Designing a nanobody against a fibrinogen C-terminal domain-containing protein

The target is a fibrinogen C-terminal domain-containing protein from Elasmobranchii.

Target sequence: MATKMGCVLTAIILLAMGAANCDEEIANLHMLPAEERTTRSIRVRPPSGYPKDCSAVRGRSGLHVIKPNGSPPLVVYCQLSRFGGGWTTIQKNIRRTKITWKESWTAYKFGFGNILQDHWLGNEYIFKIISQGNYKVMFLICDSRGRERVAYYDSFAIGNERSGYQLSLGRYSGNAGNALIGTVKSGVHDNMKFSTFDRDQDLSRSNCAQSCKGGFWYNSCYKVNLNSKSIFWYGLCNGNCMLSQILIKPNNVCRRV

Starting nanobody, numbered sequentially along the chain: QVQLVESGGGLVQAGGSLRLSCAASGFIDRIIVAHWYRQAPGKEREWVAAIVGISGEPHYADSVKGRFTISRDNAKNTVYLQMNSLKPEDTAVYYCNVVFIRGGRISAFYWGQGTQVTVSS

The predicted pose of the binder on its target:
């Protein structure tokens, strides 16, 4: 039961001292978005049709329209300038907006929040995206000291709604620590179903989503909790991470000349 | 702040038509993307239609293509769903959800309260 008490909130000023490693992400928070700059890429349809995810998007990081197979068009944040580019953002928590993260199953299914700030893309749309091929995932965390940490999993999938959007992760690499898999049974997120306060699918006797005031692939309850005002990553921060993002990108295949 | 109000639902016989409206109240500059969803009794909510971009490009679920038409009036901050050739399986509460600009900023998805559509056989 090590993680049940991990939802205790600690209110910390977002602009922590020593945020040098996360400077780019923090600088993007302080930019005043102009309507023209922030909306241009979603106002005009590309000549070749909408790309299926951000790996096929050209241009600057920011808002773009994608249309995954079998999905309506979606407005997403594309990270095109860092980490090799081509990353589709499915979660961002910069602790800046007034969203509660304690949202219904339907809200987590179809998404909520501010696409430039705190948001969840939507489990149904995440499922549509990753169903197009083999995807990898990056968890980008600013730890409690403002240092940028990453956890990569070389395979990322979720099941359909009937499966409870069950999480499947591949091999870990990076410097954030393998907290989503780990060795402690009660904190393993891999193979967990997604839970919300109104759809409890965790392995706890109590409702993790209700007590943690969020939605996530809860176990009993977690070693990682990103959809919360108190961002938690085991080994990095105990409810006081400064921000988190979850980004996905298709795995490359060998090209032939 | 911004509220979405769905209206235009009602009881209609199979083969009939209804026009749903999703009106945004409060100060917004424009709606950029809007979606219609529906939820039948005892079923999960499902996507129906979307309208996207400055041109208002429409997209539809296969189950409604050719029967439903989505449109948008940005002067009225209103999205419409014209539903023709209605079938009993179209019976549901219909919801809208939008991405919009207010004060030069893009804002979050919002949900209305829904409007009931009942198609009798």
């Amino acid at each position: 039961m090590a993680t049940k008490m991990g939802c205790v909130l600690t209110a910390i000023i977002l602009l922590a001292m020593g945020a040098a490693n996360c400077d780019e992400e923090i600088a993007n928070l302080h930019m005043l978005p102009a309507e023209e700059r922030t909306t241009r890429s979603i106002r005009v349809r590309p000549p070749s049709g909408y790309p299926k995810d951000c790996s096929a998007v050209r241009g600057r990081s920011g808002l773009h329209v994608i249309k995954p197979n079998g999905s309506p068009p979606l407005v997403v944040y594309c990270q095109l300038s860092r980490f090799g580019g081509g990353w589709t953002t499915i979660q961002k928590n910069i602790r800046r907006t007034k969203i509660t993260w304690k949202e219904s199953w339907t809200a987590y299914k179809f998404g909520f929040g501010n696409i430039l700030q705190d948001h969840w893309l939507g489990n149904e749309y995440i499922f549509k995206i990753i169903s197009q091929g083999n995807y990898k995932v990056m968890f980008l965390i600013c730890d409690s000291r403002g240092r940028e940490r990453v956890a990569y999993y070389d395979s990322f999938a979720i099941g359909n709604e009937r499966s409870g959007y069950q999480l499947s992760l591949g091999r870990y690499s990076g410097n954030a620590g393998n907290a989503l898999i780990g060795t402690v049974k009660s904190g393993v997120h891999d193979n967990m179903k997604f839970s919300t306060f109104d759809r409890d699918q965790d392995l706890s006797r109590s409702n993790c989503a209700q007590s943690c005031k969020g939605g996530f692939w809860y176990n009993s309850c977690y070693k990682v909790n990103l959809n919360s005002k108190s961002i938690f990553w085991y080994g990095l921060c105990n409810g006081n991470c400064m921000l988190s993002q979850i980004l996905i990108k298709p795995n490359n295949v060998c090209r032939r000349v | 702040q911004v509220q979405l109000v769905e209206s235009g639902g009602g009881l209609v016989q199979a083969g009939g038509s209804l026009r749903l409206s999703c009106a945004a109240s409060g100060f917004i500059d424009r709606i950029i993307v809007a979606h219609w969803y529906r939820q039948a009794p005892g079923k999960e909510r499902e996507w129906v239609a979307a309208i996207v971009g400055i041109s208002g490009e429409p997209h539809y679920a296969d189950s409604v293509k050719g029967r439903f038409t989505i449109s948008r009036d940005n002067a009225k901050n209103t999205v419409y769903l014209q539903m023709n050739s209605l079938k009993p399986e179209d019976t549901a509460v219909y919801y809208c959800n939008v991405v919009f600009i207010r004060g030069g900023r893009i804002s979050a998805f919002y949900w209305g309260q829904g409007t009931q559509v009942t198609v009798s056989s």

All structures and binding outcomes here are computer predictions, not measurements.

What does I101V do in the binder's CDR3, where isoleucine rests against the target's E35 and T39?

Result: Predicted binding is about level, and the starting design remains the current lead. Valine makes no stable contact with the target, so the isoleucine's contacts probably contribute little.

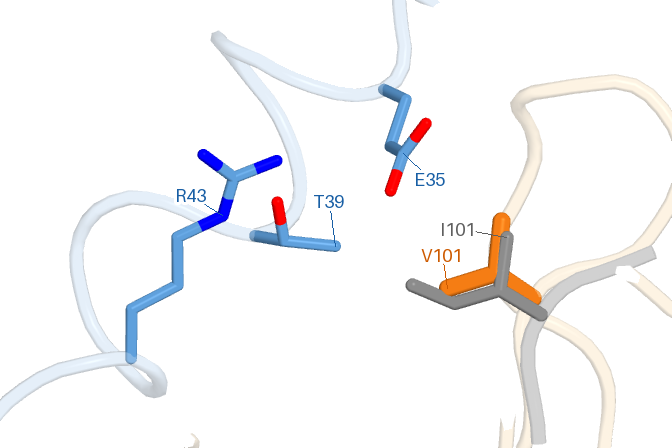
Close-up of I101V near target E35, T39 and R43, with the old side chain gray, the new one orange and target residues blue. The close-ups each come from a single predicted structure, whose polar contacts are dashed; a bond that most other predictions lack is treated as absent in the text.

The binder's V99, also in CDR3, only grazes target I115. How does V99P fare?

Result: There is no clear predicted gain or loss. Proline brushes target V75 instead, and binder contacts with target R43, T39 and E35 drop away, apparently at little cost.

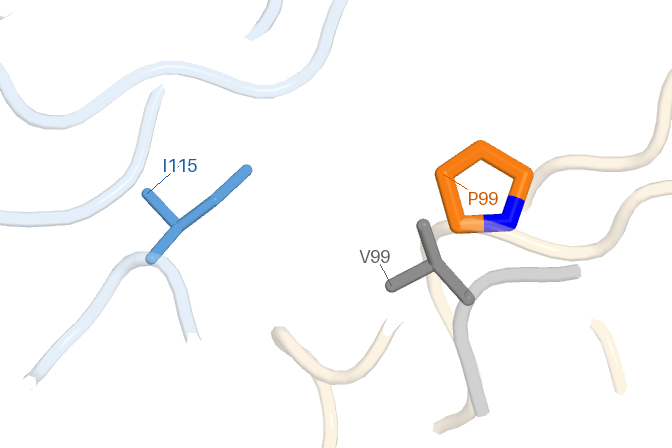
Close-up of V99P with target I115.

In CDR1, the binder's I32 lies against target I42. What happens with I32V?

Result: This is a predicted loss, and the model cannot place the binder with confidence. The shorter valine may reach I42 less well, but without a reliable pose that is a guess.

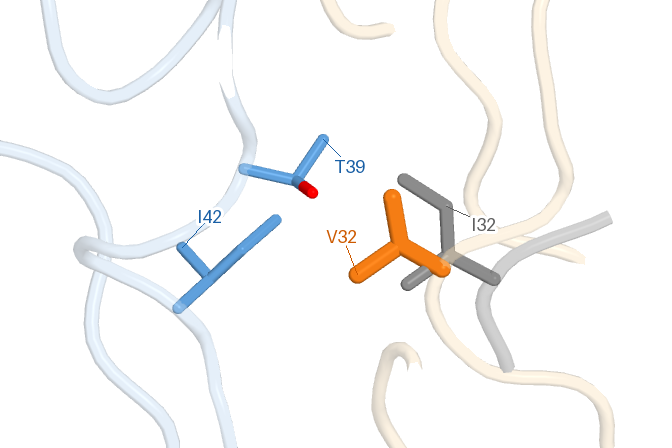
Close-up of I32V with target T39 and I42.

The binder's E57, in CDR2, leans on target R45, forms a salt bridge with it and hydrogen-bonds to target Y50. What follows from E57D?

Result: A predicted gain makes this design the current lead. Aspartate keeps those interactions, while binder H59 now meets target Y50 and binder I106 meets target L116; a backbone hydrogen bond from binder G104 to target E35 is lost. The shorter acid may let the binder settle closer while preserving the charge pair.

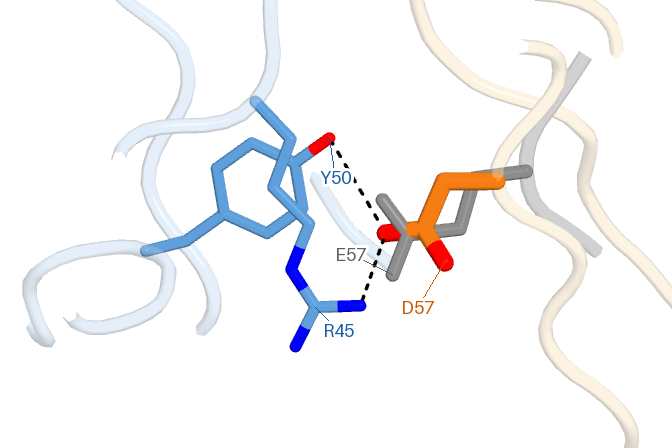
Close-up of E57D with target R45 and Y50.

The binder's A108, in CDR3, sits against target G113 and shares a backbone hydrogen bond with it. What is the effect of A108Y?

Result: The prediction hardly moves, so alanine stays. Tyrosine lies against target F112 and I115, perhaps making up for the lost bond to G113.

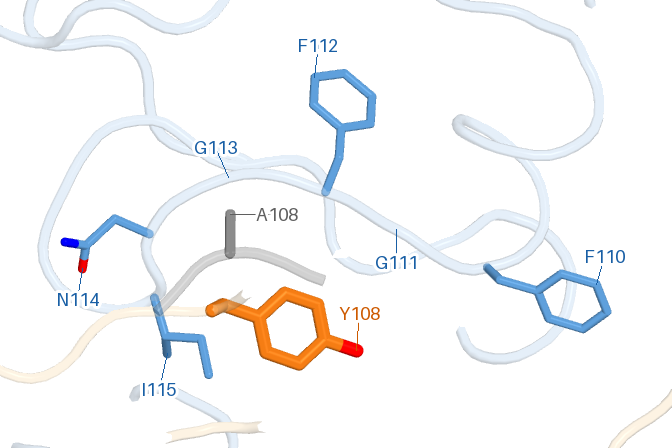
Close-up of A108Y with the target stretch from F110 to I115.

What about G53K in CDR2, where the binder's glycine just brushes target I42?

Result: No predicted gain or loss emerges. Lysine finds no steady partner. Binder S55 gains a hydrogen bond to target Y50, but other contacts with target V65, Y50 and L116 go, and the effects may cancel.

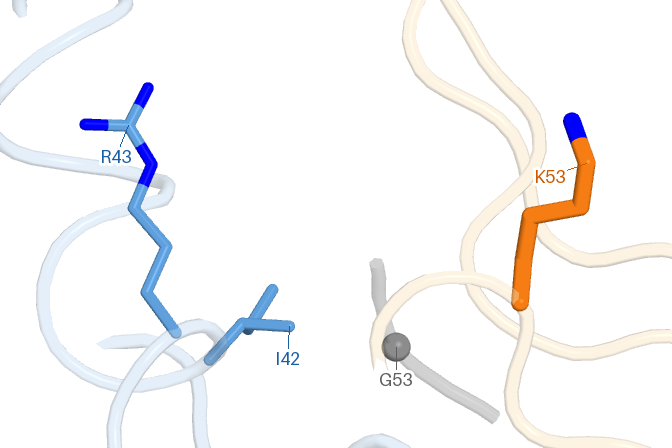
Close-up of G53K with target I42 and R43.

The binder's H35, in CDR1, rests on target P72. How does the design respond to H35F?

Result: The predicted loss is large, with no trustworthy pose. Phenylalanine is bigger than histidine and lacks its polar nitrogens; either difference could matter, but no contacts are available to say which.

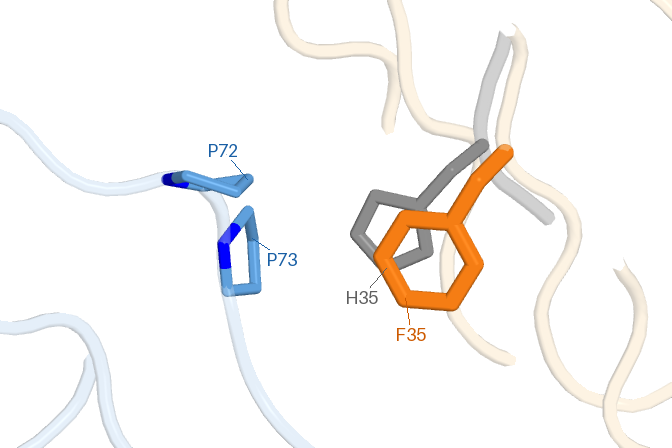
Close-up of H35F with target P72 and P73.

In CDR3, the binder's G104 now has only a glancing contact with target E35. What does G104Y bring?

Result: It brings a predicted gain and joins E57D in the current lead. Tyrosine settles against target P33. Binder I101 loses its contact with target E35, and binder D29 no longer sits near that like charge. Ring-on-proline packing and reduced repulsion could both help.

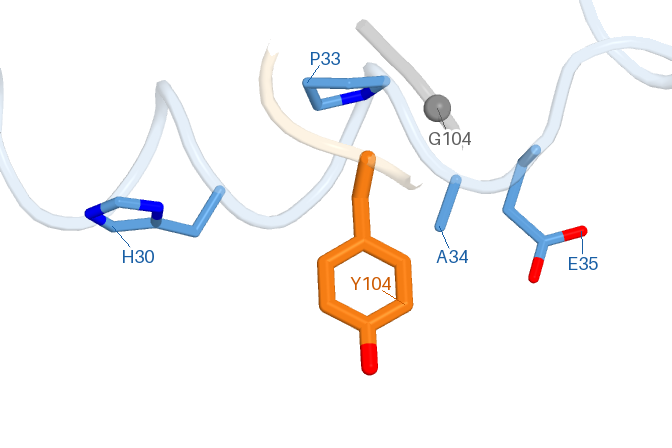
Close-up of G104Y with target H30, P33, A34 and E35.

The binder's I54, in CDR2, lies along target R43. Where does I54P leave the design?

Result: Predicted binding stays about the same, and the change is not kept. Proline also touches R43, and binder I101 picks up target T39. The loop seems to tolerate a more rigid backbone here.

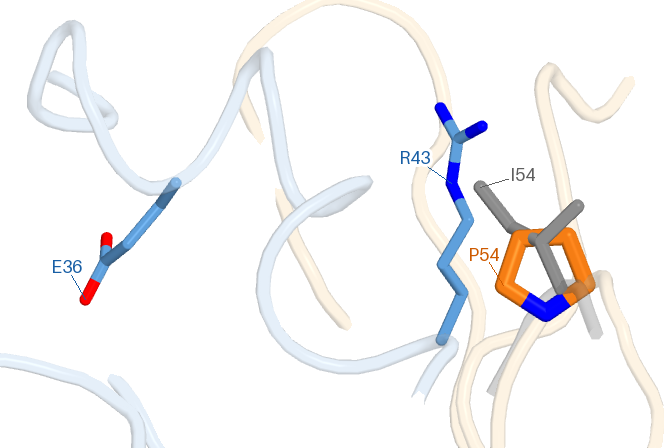
Close-up of I54P with target E36 and R43.

The binder's D57 contacts target R45 through packing and a salt bridge, and hydrogen-bonds to target Y50. What comes of D57I?

Result: A large predicted loss follows, and the binder's placement becomes uncertain. Isoleucine can form neither side-chain bond. Since glutamate and aspartate both make them, the acidic group is probably what this site needs.

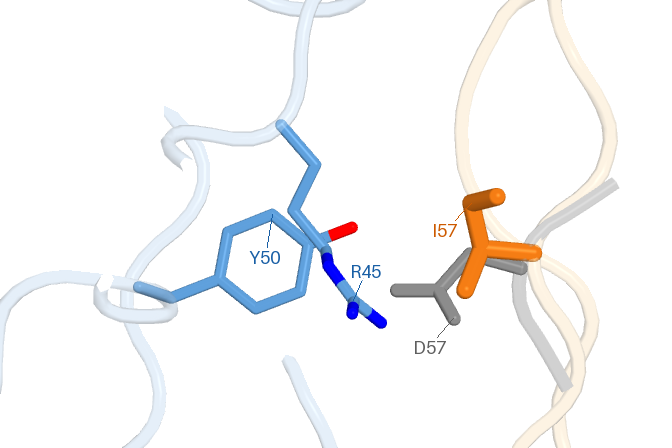
Close-up of D57I with target R45 and Y50.

The binder's G53 lightly touches target I42 and R43. How does G53D compare with the current lead?

Result: It is roughly even in predicted binding, and glycine stays. Aspartate holds no lasting contact despite the nearby arginine, while binder V52 loses target V65 and D57 loses its packing against target R45. Neither charge tried at position 53 finds a partner.

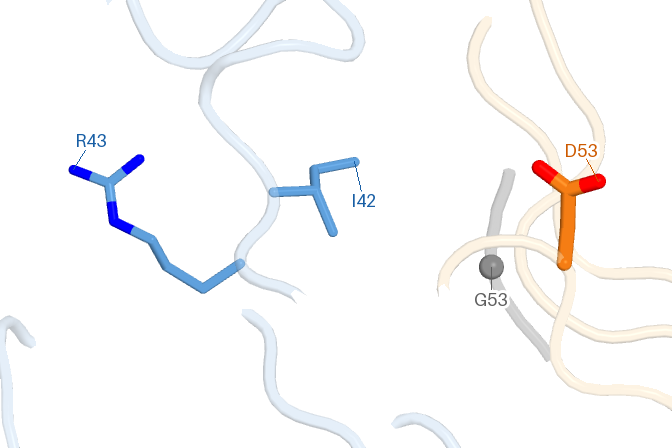
Close-up of G53D with target I42 and R43.

Next, what does I54N do to the CDR2 position that lies along target R43?

Result: The design shows neither a predicted gain nor a loss. Asparagine makes no steady contact, and binder D57 again loses its packing against target R45. With isoleucine, proline and asparagine all comparable, this side chain seems to matter little.

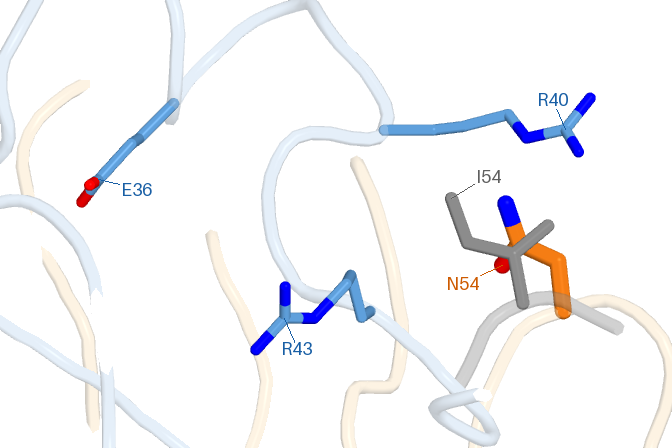
Close-up of I54N with target E36, R40 and R43.

The binder's S107, in CDR3, skims target G113 and N114. What is the outcome of S107A?

Result: The model gives a predicted gain, and the change enters the current lead. Alanine nestles against target L63 and L116, and its backbone hydrogen-bonds to target N114 and I115. Binder I32 also reaches target V75, while Y104 gains a backbone bond to target L32 and contact with target R37. Removing the hydroxyl likely lets the loop seat against the nonpolar leucines.

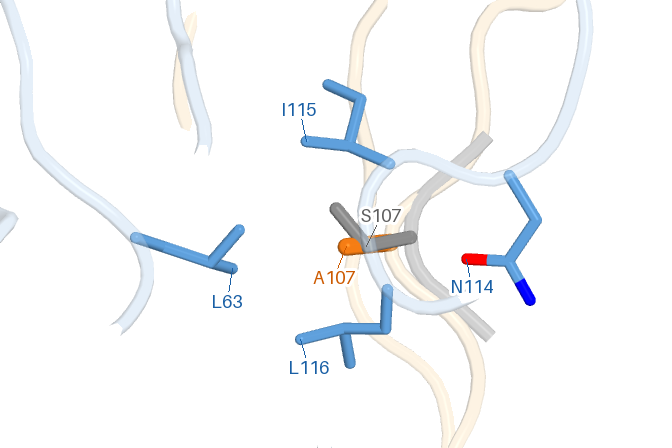
Close-up of S107A with target L63, N114, I115 and L116.

In CDR3, the binder's R105 rests against target M31, and its backbone hydrogen-bonds to target N114. How does R105K turn out?

Result: Predicted binding is essentially unchanged, so arginine remains. Lysine keeps the backbone bond and gives up M31, suggesting that the M31 contact is dispensable.

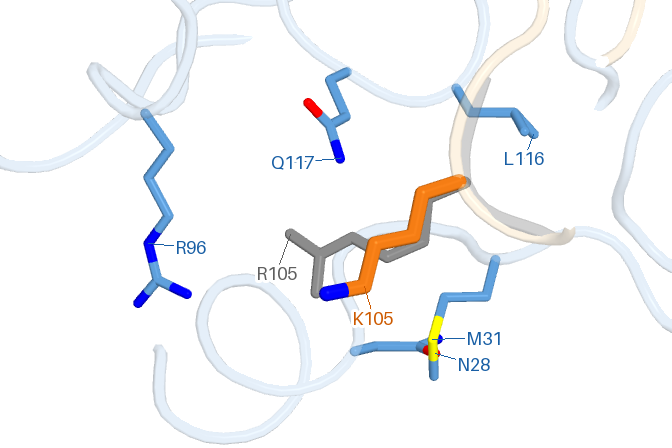
Close-up of R105K with target residues including M31, L116 and Q117.

What about V33L in CDR1, where the binder's valine meets target V75?

Result: The predictions are about tied, and the current lead stands. Leucine touches target L74 as well as V75, but binder V99 loses V75 and Y104 loses target R37. The extra bulk seems to trade contacts rather than add them.

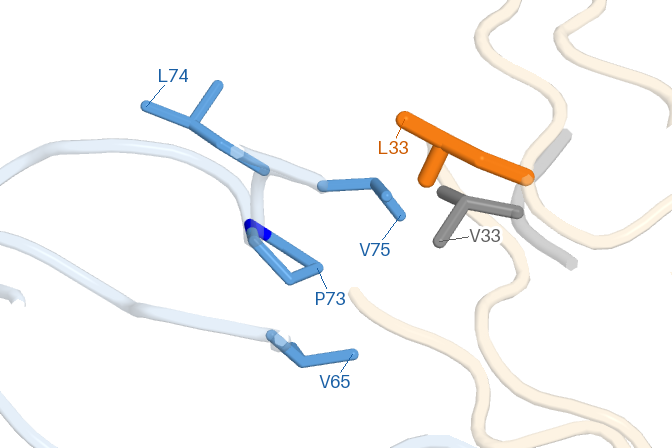
Close-up of V33L with target V65, P73, L74 and V75.

In the current lead, the binder's A108 only grazes target G113 and N114. What does A108Y do in this setting?

Result: This time it is a predicted loss. Tyrosine lies against N114, binder R105 loses its backbone bond to that residue, and binder I32 and Y104 lose target V75 and R37. The same change was neutral before G104Y and S107A, so the reseated loop may have less room for a ring.

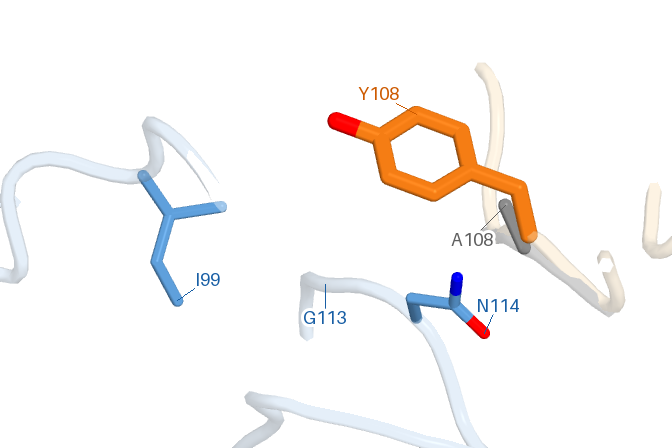
Close-up of A108Y with target I99, G113 and N114.

The binder's A107 touches target L63 and L116 and makes backbone hydrogen bonds to target N114 and I115. What happens with A107H?

Result: The design suffers a large predicted loss. Histidine holds no stable contact, and binder I106 takes over the two leucines. Binder Y104 gains target E36, but contacts with target V75, T106 and I115 disappear elsewhere. The site probably suits a small nonpolar group better than either a hydroxyl or a ring.

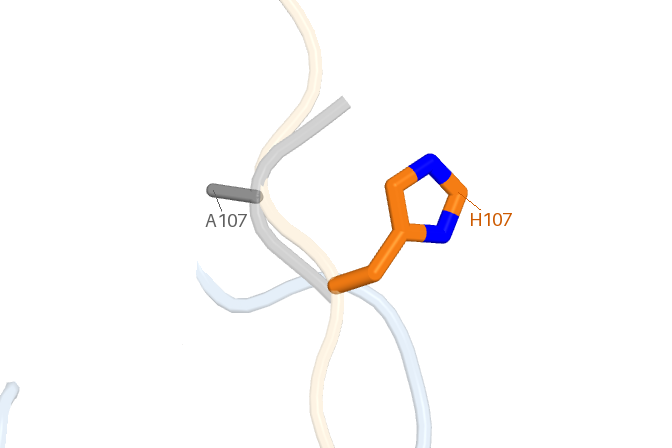
Close-up of A107H, with the earlier binder superimposed on the new pose and no target residues drawn.

The best design overall carries E57D, G104Y and S107A. It shows a large predicted gain over the start, with a confidently modelled interface.

Final sequence: QVQLVESGGGLVQAGGSLRLSCAASGFIDRIIVAHWYRQAPGKEREWVAAIVGISGDPHYADSVKGRFTISRDNAKNTVYLQMNSLKPEDTAVYYCNVVFIRGYRIAAFYWGQGTQVTVSS

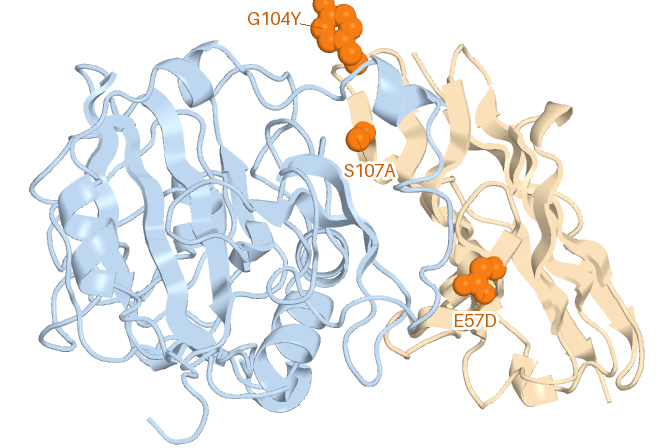
The whole final complex, with the target pale blue, the binder pale orange and the changed side chains as orange spheres.

The predictions favor an acid at binder position 57, preferably aspartate, facing target R45 and Y50. In CDR3 they favor tyrosine over glycine at 104, beside the target's M31 to R37 stretch, and alanine at 107, where the side chain meets target L63 and L116 and the backbone bonds to target N114 and I115. In CDR1 they favor keeping I32 against target I42 and V75, and H35 against target P72.

Other modelled contacts were never varied, so their importance is untested. These include binder F109 along target G111 to I115, binder Y37, R45 and W111 around target F110, and the salt bridge from binder E44 to target R199.

Binder positions 33, 53, 54, 99, 101 and 105 accept the changes tried without a predicted gain. The predictions argue against shortening binder I32, placing phenylalanine at 35, removing the acid at 57, putting histidine at 107, or adding tyrosine at 108 once Y104 and A107 are in place.